Minibinder variants against an Acetobacter MobA-like NTP transferase domain-containing protein

Target sequence: MVARTGESVTGAGSVVAIVLAAGRSSRSGAQHKLLARDADGQTMLARTLAGLCSSQVSALCVVLPPLARETSAALQAIVQKSCSGKPTEIRISNAADEGLSASLKVGIAWAMKQQASGCLVSLGDMPLVGSVVIDALVSRFRQGDADVVLPEWQGQVGNPVLWKAGCFEALQMLTGDRGGKALLSQPSLVKATVAADPSVLMDFDTPDALLEFAHMRTTGNI

Starting binder sequence: VTEQDVREFRARTAALVAEAARLGQLIKANPSAELEKARKRVLWRLMQGRQDFEAKVERDRRAAQ

Co-folded model of the target and the binder:
């Protein structure tokens, strides 16, 4: 057991989170989509991180694509501010054209260095997912009988997805834009679900979705 | 919040939940980008409706203090 060395931030049975903030970048607009703000001025990324940082995950890694210096600095400042009480690292995915799988490989490599028992794979553009859902996934994972734990609503699975360490090598072999979805079709994979709400199905990655986000109030700002 | 407010919220929510389920079945039978977009729009309306109702509950609670 090497829990002490890899556990500088975690212990046995630990779950870490990665936040995949990569995607095909379109810079035709004025700002990166993760800097888009809700009606109360909170950014997309800050809201996504809020649920993770208040949850039971032990540490976070935010995986960013290579970005212009000012945009990169803005996103890094958001990460630092959002998670000041939880160990948090930033990694850059240098293979921007390889899509989601490239970012996943970077994040999983980090999770392996943490010697984590599980890794929660989150997307940077899902700001409505809160700590209640995240903690339910962690609790279900700790029962120990599943390779992967997924949230679901109305029979549809969503994100974030919690993968057991035994899956990390397979996740690193994936290619393309499907991320972990290709692995979910394996019949030998023991899958478990937890009941969630619609937030687990709601990413904000289109112009229409960003317009909807701009009109949303930050949770708890009543 | 009045009992009528609760009934209206529950009716709207139930209708949207049913529409999301109907669209989910259609997508399962014949996947379509247009159907996926339509379902996502229903999900946005569900979350917005919940937020609006919770805001009204809180406003009325504060007004009663």

The site combined a target loop bearing W153, Q154 and Q156 with a nonpolar surface formed by L128, P198, L201, M202 and F204. Acidic D197, D203, D208 and E212 lay alongside, as did the tail from M216 to I222. The 65-residue binder met W153 and Q154 with helix 1 and made its remaining contacts with helix 2. Below, residues numbered above 65 belong to the target, and the rest to the binder unless stated otherwise. All structures and binding outcomes were computed, and none was measured. Each variant was compared with the parent sequence, the best design up to that point.

1. A21M replaced a helix 1 alanine whose backbone hydrogen-bonded to Q154. It was best thought of as a predicted downgrade to binding. The variant could not be placed reliably on the target, so its contacts were unknown. A longer side chain may have crowded the close approach that the backbone bond required.

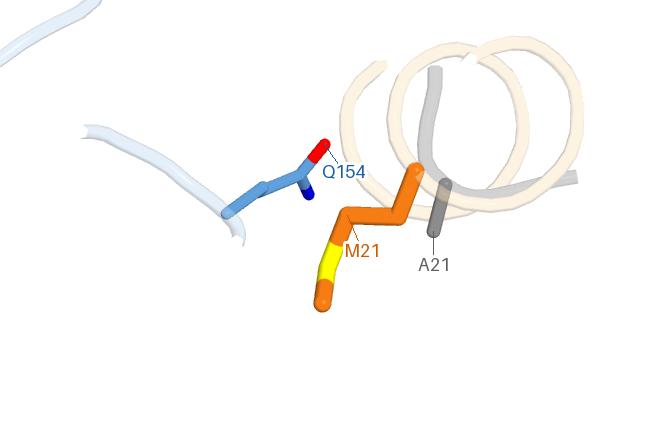
A21M overlaid on the parent's pose, with the old side chain in gray, the new one in orange and target Q154 in blue. Only one of the repeated predictions is pictured each time, with dashes for its possible hydrogen bonds; the text follows the consensus of the predictions, so the two can differ.

2. W44K replaced a helix 2 tryptophan that rested against M202, F204, A209 and E212. Our model estimated that it diminished binding. No dependable arrangement of the complex emerged. Lysine probably suited this largely nonpolar patch poorly, since burying a charge is costly even with a glutamate nearby.

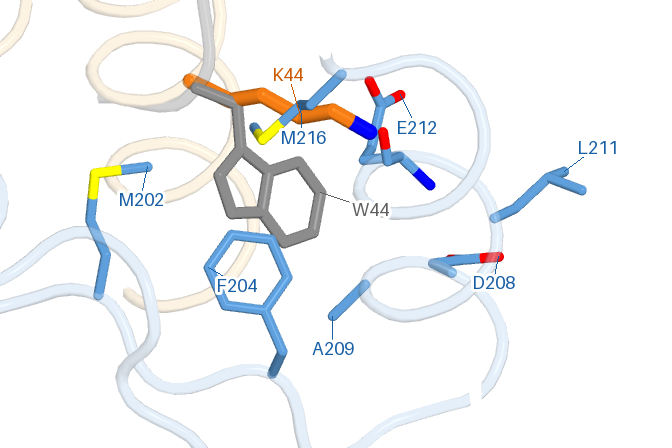
W44K overlaid on the parent's pose, near target M202, F204, A209 and E212.

3. R50M and E58D changed two helix 2 residues: the arginine had grazed D197, and the glutamate had leaned on I222. The predicted call was reduced binding. The binder's placement was uncertain. Losing a positive charge near D197 or shortening the reach toward I222 could have mattered, but the effects could not be separated.

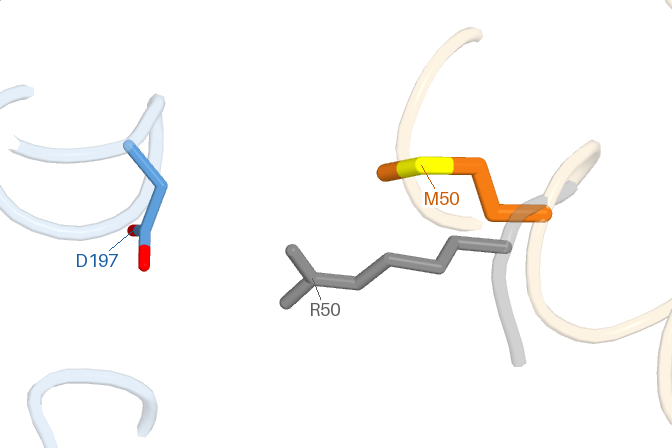
R50M beside target D197.

4. L43M replaced a helix 2 leucine seated against W153, P198, L201 and M202. With it, the binder ranked far above the parent sequence in predicted binding, and M43 was carried forward. Methionine touched the same residues, while binder R39 gained a hydrogen bond to Q154. The flexible, unbranched chain may have fitted this surface better and let the helix settle against the loop.

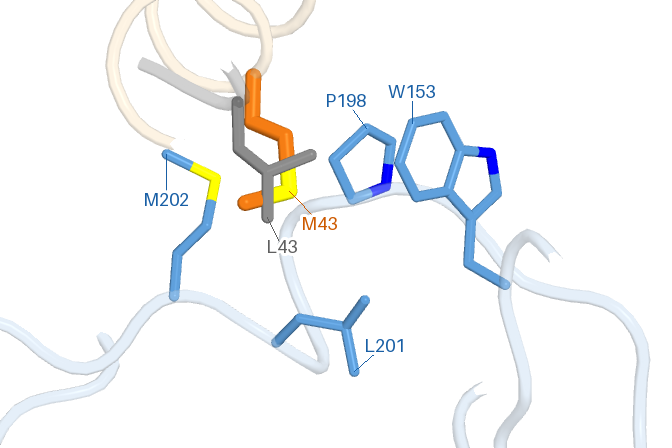
L43M among target W153, P198, L201 and M202.

5. A21L again replaced the helix 1 alanine whose backbone bonded to Q154. It amounted to a large predicted downgrade. No trustworthy bound structure was obtained. Together with A21M, this suggested that position 21 had little room for a bulky side chain, branched or not.

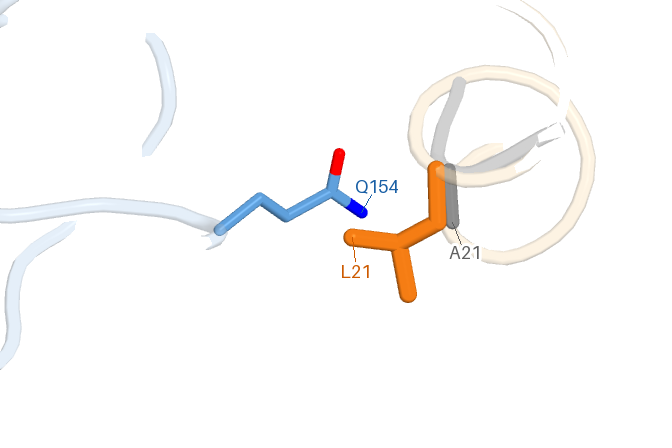
A21L overlaid on the parent's pose, beside target Q154.

6. M43F put an aromatic ring in place of the methionine contacting W153, P198, L201 and M202. The estimate was that binding diminished. Phenylalanine kept those neighbors, but the bond from R39 to Q154 disappeared. That bond accompanied methionine and neither leucine nor phenylalanine, so shape probably mattered here beyond simple hydrophobicity.

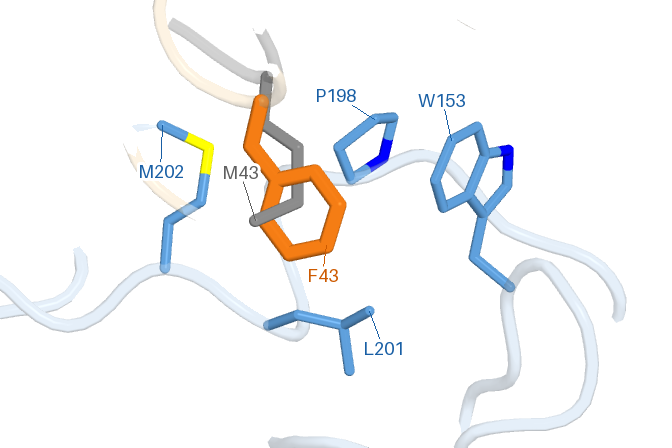
M43F among target W153, P198, L201 and M202.

7. Q51V replaced a helix 2 glutamine that lay against T219. The predicted call was essentially unchanged binding, and the parent sequence stayed. Valine touched R217 as well as T219, while W44 lost its contact with A209. These shifts may have offset each other, or contacts with the tail may have contributed little.

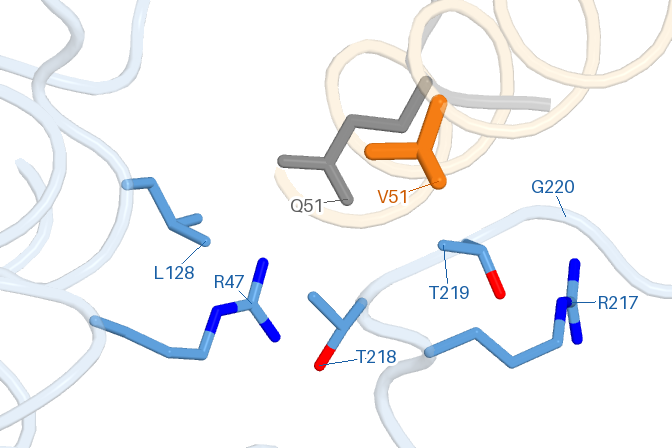
Q51V near target R217, T218, T219 and G220.

8. M47V shortened a helix 2 methionine that spanned L128, D197, P198, S199 and M202. With it, the binder fell far below the parent sequence in predicted binding. Valine retained L128, P198 and S199 but no longer reached D197 or M202. It likely left the surface underfilled, and its branching near the backbone is also less favorable in a helix.

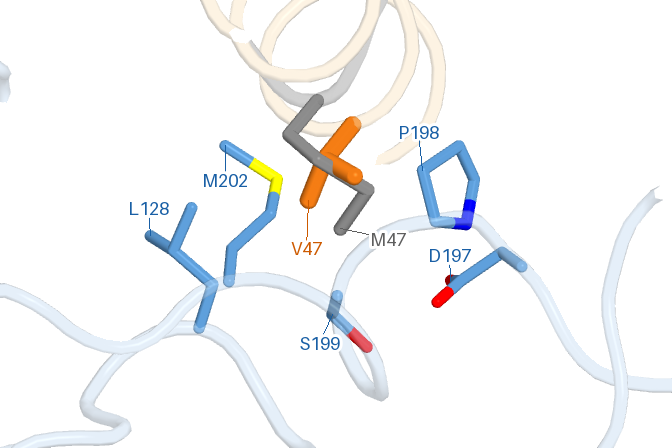
M47V with target L128, D197, P198, S199 and M202.

9. M47Q exchanged the same methionine, with its contacts around L128 and P198, for a polar residue of similar length. This came out as a large downgrade in modelled binding. The complex had no well-defined geometry. Read alongside valine, the result suggested that position 47 needed both reach and nonpolar character.

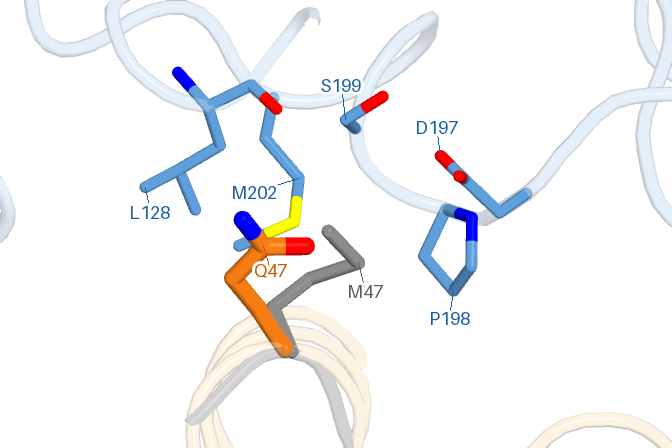
M47Q overlaid on the parent's pose, near target L128, P198 and M202.

10. D52E lengthened a helix 2 aspartate that had no consistent contact with the target. Our model estimated that binding hardly changed, and the replacement was not kept. Glutamate reached I222, but a charged side chain touching the last residue of the tail plausibly added little.

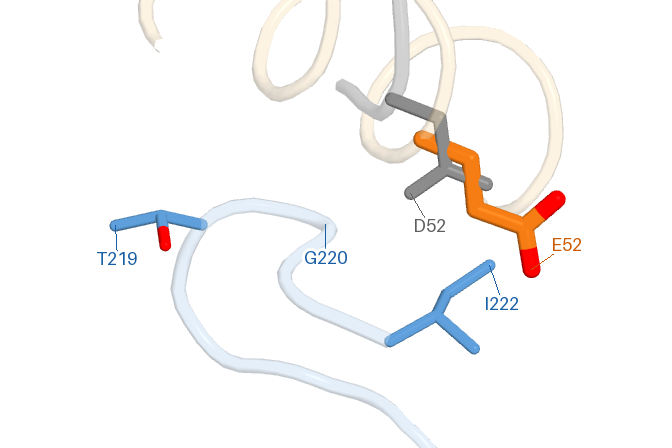
D52E near target T219, G220 and I222.

11. W44H and Q51L came together in helix 2, where tryptophan had covered M202, F204, A209, E212 and M216, and glutamine had met T219. The prediction was sharply reduced binding. Histidine kept M202, F204 and E212 but lost A209 and M216, while leucine only brushed L128, R217 and T219. Since position 51 had tolerated valine, the more polar histidine was the likelier cause, although neither replacement was tested alone.

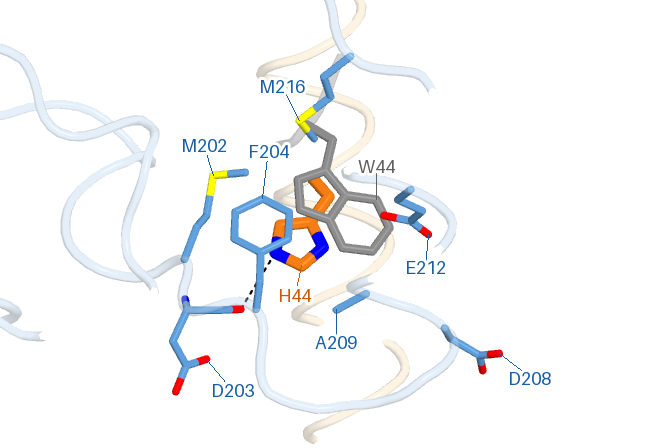
W44H with target M202, F204, A209, E212 and M216.

12. A20L and Q48I replaced a helix 1 alanine set against W153 and a helix 2 glutamine that skimmed M216 and R217. With both, predicted binding ranked far below that of the parent sequence. The new contacts could not be read with confidence. Leucine may have crowded W153, though a cost from isoleucine could not be excluded.

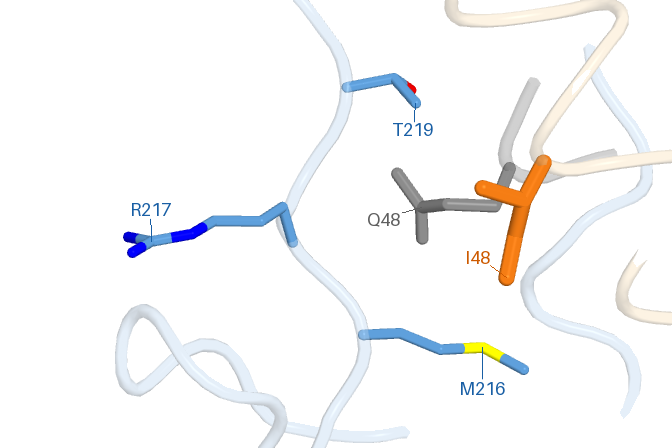
Q48I near target M216, R217 and T219.

13. R39S and K40F removed two positive charges from helix 2. Arginine had hydrogen-bonded to Q154 and Q156, while lysine had made only glancing contact with L201, M202 and D203. The pair counted as a large predicted downgrade. The binder found no convincing position on the target. Serine was probably too short to keep the loop bonds, but this variant alone could not apportion the loss.

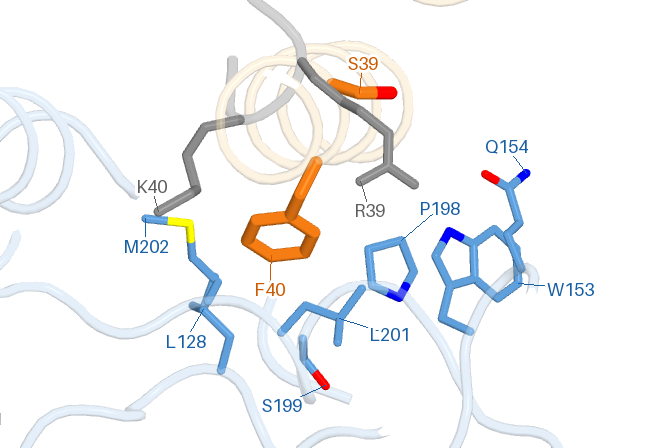
R39S and K40F with target W153, Q154, L201 and M202.

14. W44M and L46I replaced the tryptophan over M202, F204, A209, E212 and M216 and a helix 2 leucine against W153 and P198. Our model estimated that the pair boosted binding, and both were carried forward. M44 contacted M202, F204 and M216, I46 kept the leucine's partners, and M47 lost touch with M202. These contacts did not explain the gain, and neither replacement could be credited alone. Compared with lysine and histidine, methionine at least kept position 44 nonpolar.

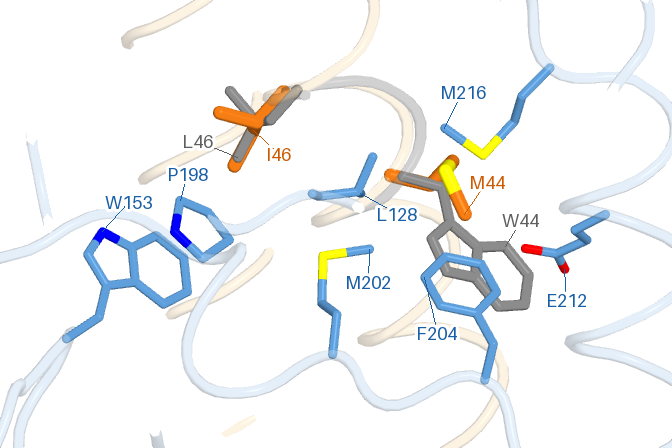
W44M and L46I with target W153, P198, M202, F204 and M216.

15. R50D reversed the charge of a helix 2 arginine that now lay against D197 and formed a salt bridge with it. The predicted call was greatly reduced binding. Aspartate made no lasting target contact. The likely cost was the lost bridge, compounded by repulsion between two acidic groups.

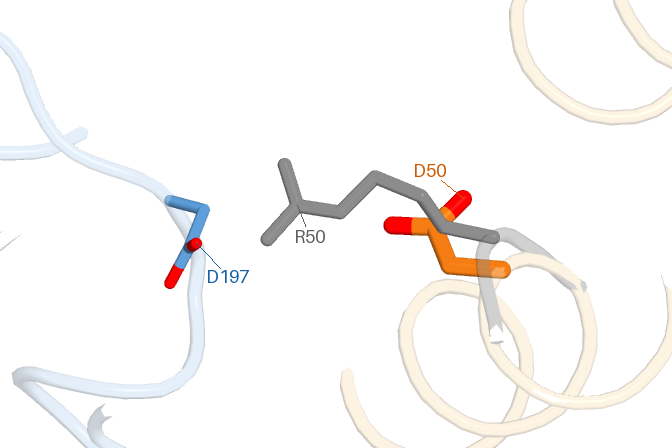
R50D beside target D197.

16. K40F, this time alone, replaced a lysine that in the current parent formed a salt bridge with D203 and hydrogen-bonded to its backbone. The variant ranked above the parent sequence in predicted binding, and F40 was carried forward. The ring settled against M202, F204 and A209, and binder R41 gained contact and a salt bridge with E212. These gains apparently outweighed the lost bonds. The result also pointed to R39S as the liability in variant 13, although positions 44 and 46 had since changed.

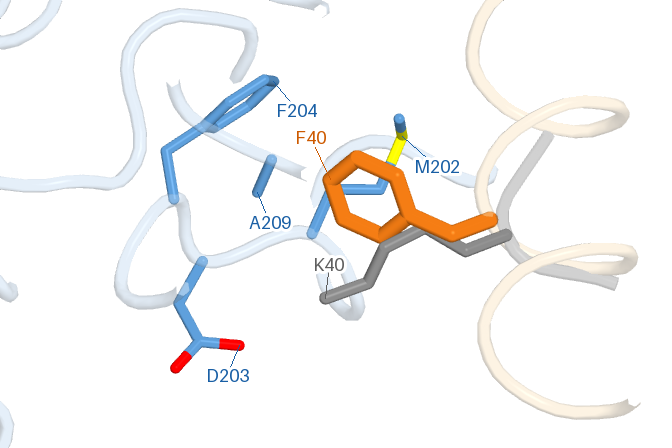
K40F with target M202, D203, F204 and A209.

17. V17N replaced a helix 1 valine that hydrogen-bonded to Q154 through its backbone. It was best regarded as neutral for predicted binding, and valine stayed. Asparagine made the same bond, presumably because the interaction depended on the main chain.

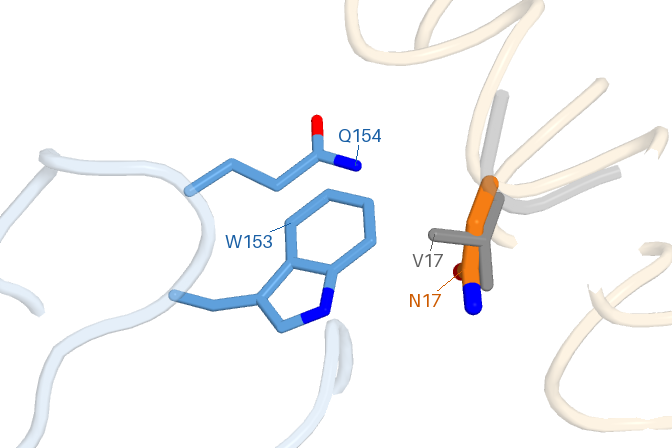
V17N beside target W153 and Q154.

18. Q48R replaced a helix 2 glutamine in faint contact with M216, R217, T219 and G220. Binding was estimated to be about the same, so the parent sequence was retained. Arginine formed a salt bridge with E212 and a hydrogen bond to its backbone, and Q51 gained contact with T219, but R41 no longer packed against E212. The two arginines may have competed for one partner, leaving little net benefit.

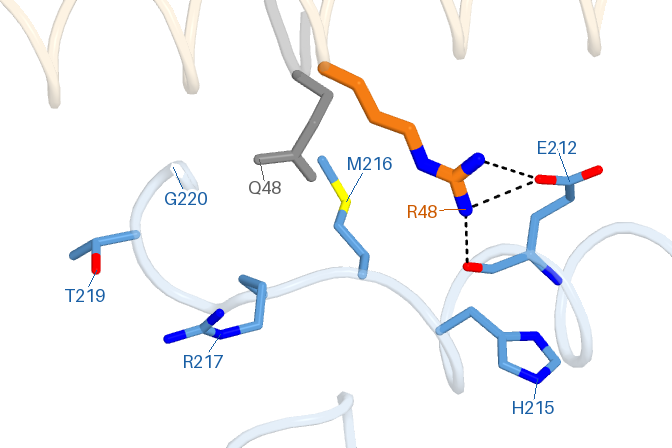
Q48R near target E212, M216, R217 and T219.

The best design was variant 16, which carried K40F, L43M, W44M and L46I. It ranked far above the start in predicted binding, and its interface was modelled with confidence.

Final binder sequence: VTEQDVREFRARTAALVAEAARLGQLIKANPSAELEKARFRVMMRIMQGRQDFEAKVERDRRAAQ

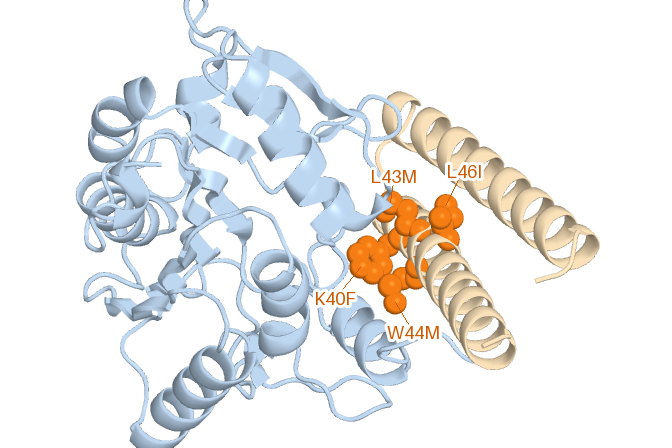
The whole final complex, with the target in pale blue, the binder in pale orange and side chains that differ from the start as orange spheres.

The predictions favored a nonpolar face on helix 2, with F40 and M44 over M202 and F204, M43 and I46 against W153 and P198, and M47 reaching L128 and P198. Single replacements supported phenylalanine over lysine at 40, methionine over leucine or phenylalanine at 43, and methionine over valine or glutamine at 47. M44 and I46 were supported only as a pair.

Around that face, the favored designs kept R50 opposite D197, R39 bonded to Q154 and Q156, and small residues at 20 and 21, although the evidence for 20 and 39 came from double variants. Single replacements at 17, 48, 51 and 52 made little predicted difference, even when they added contacts. The predictions argued against bulk where helix 1 met the loop, charged or polar residues at 44, a short or polar side chain at 47, and a negative charge facing D197.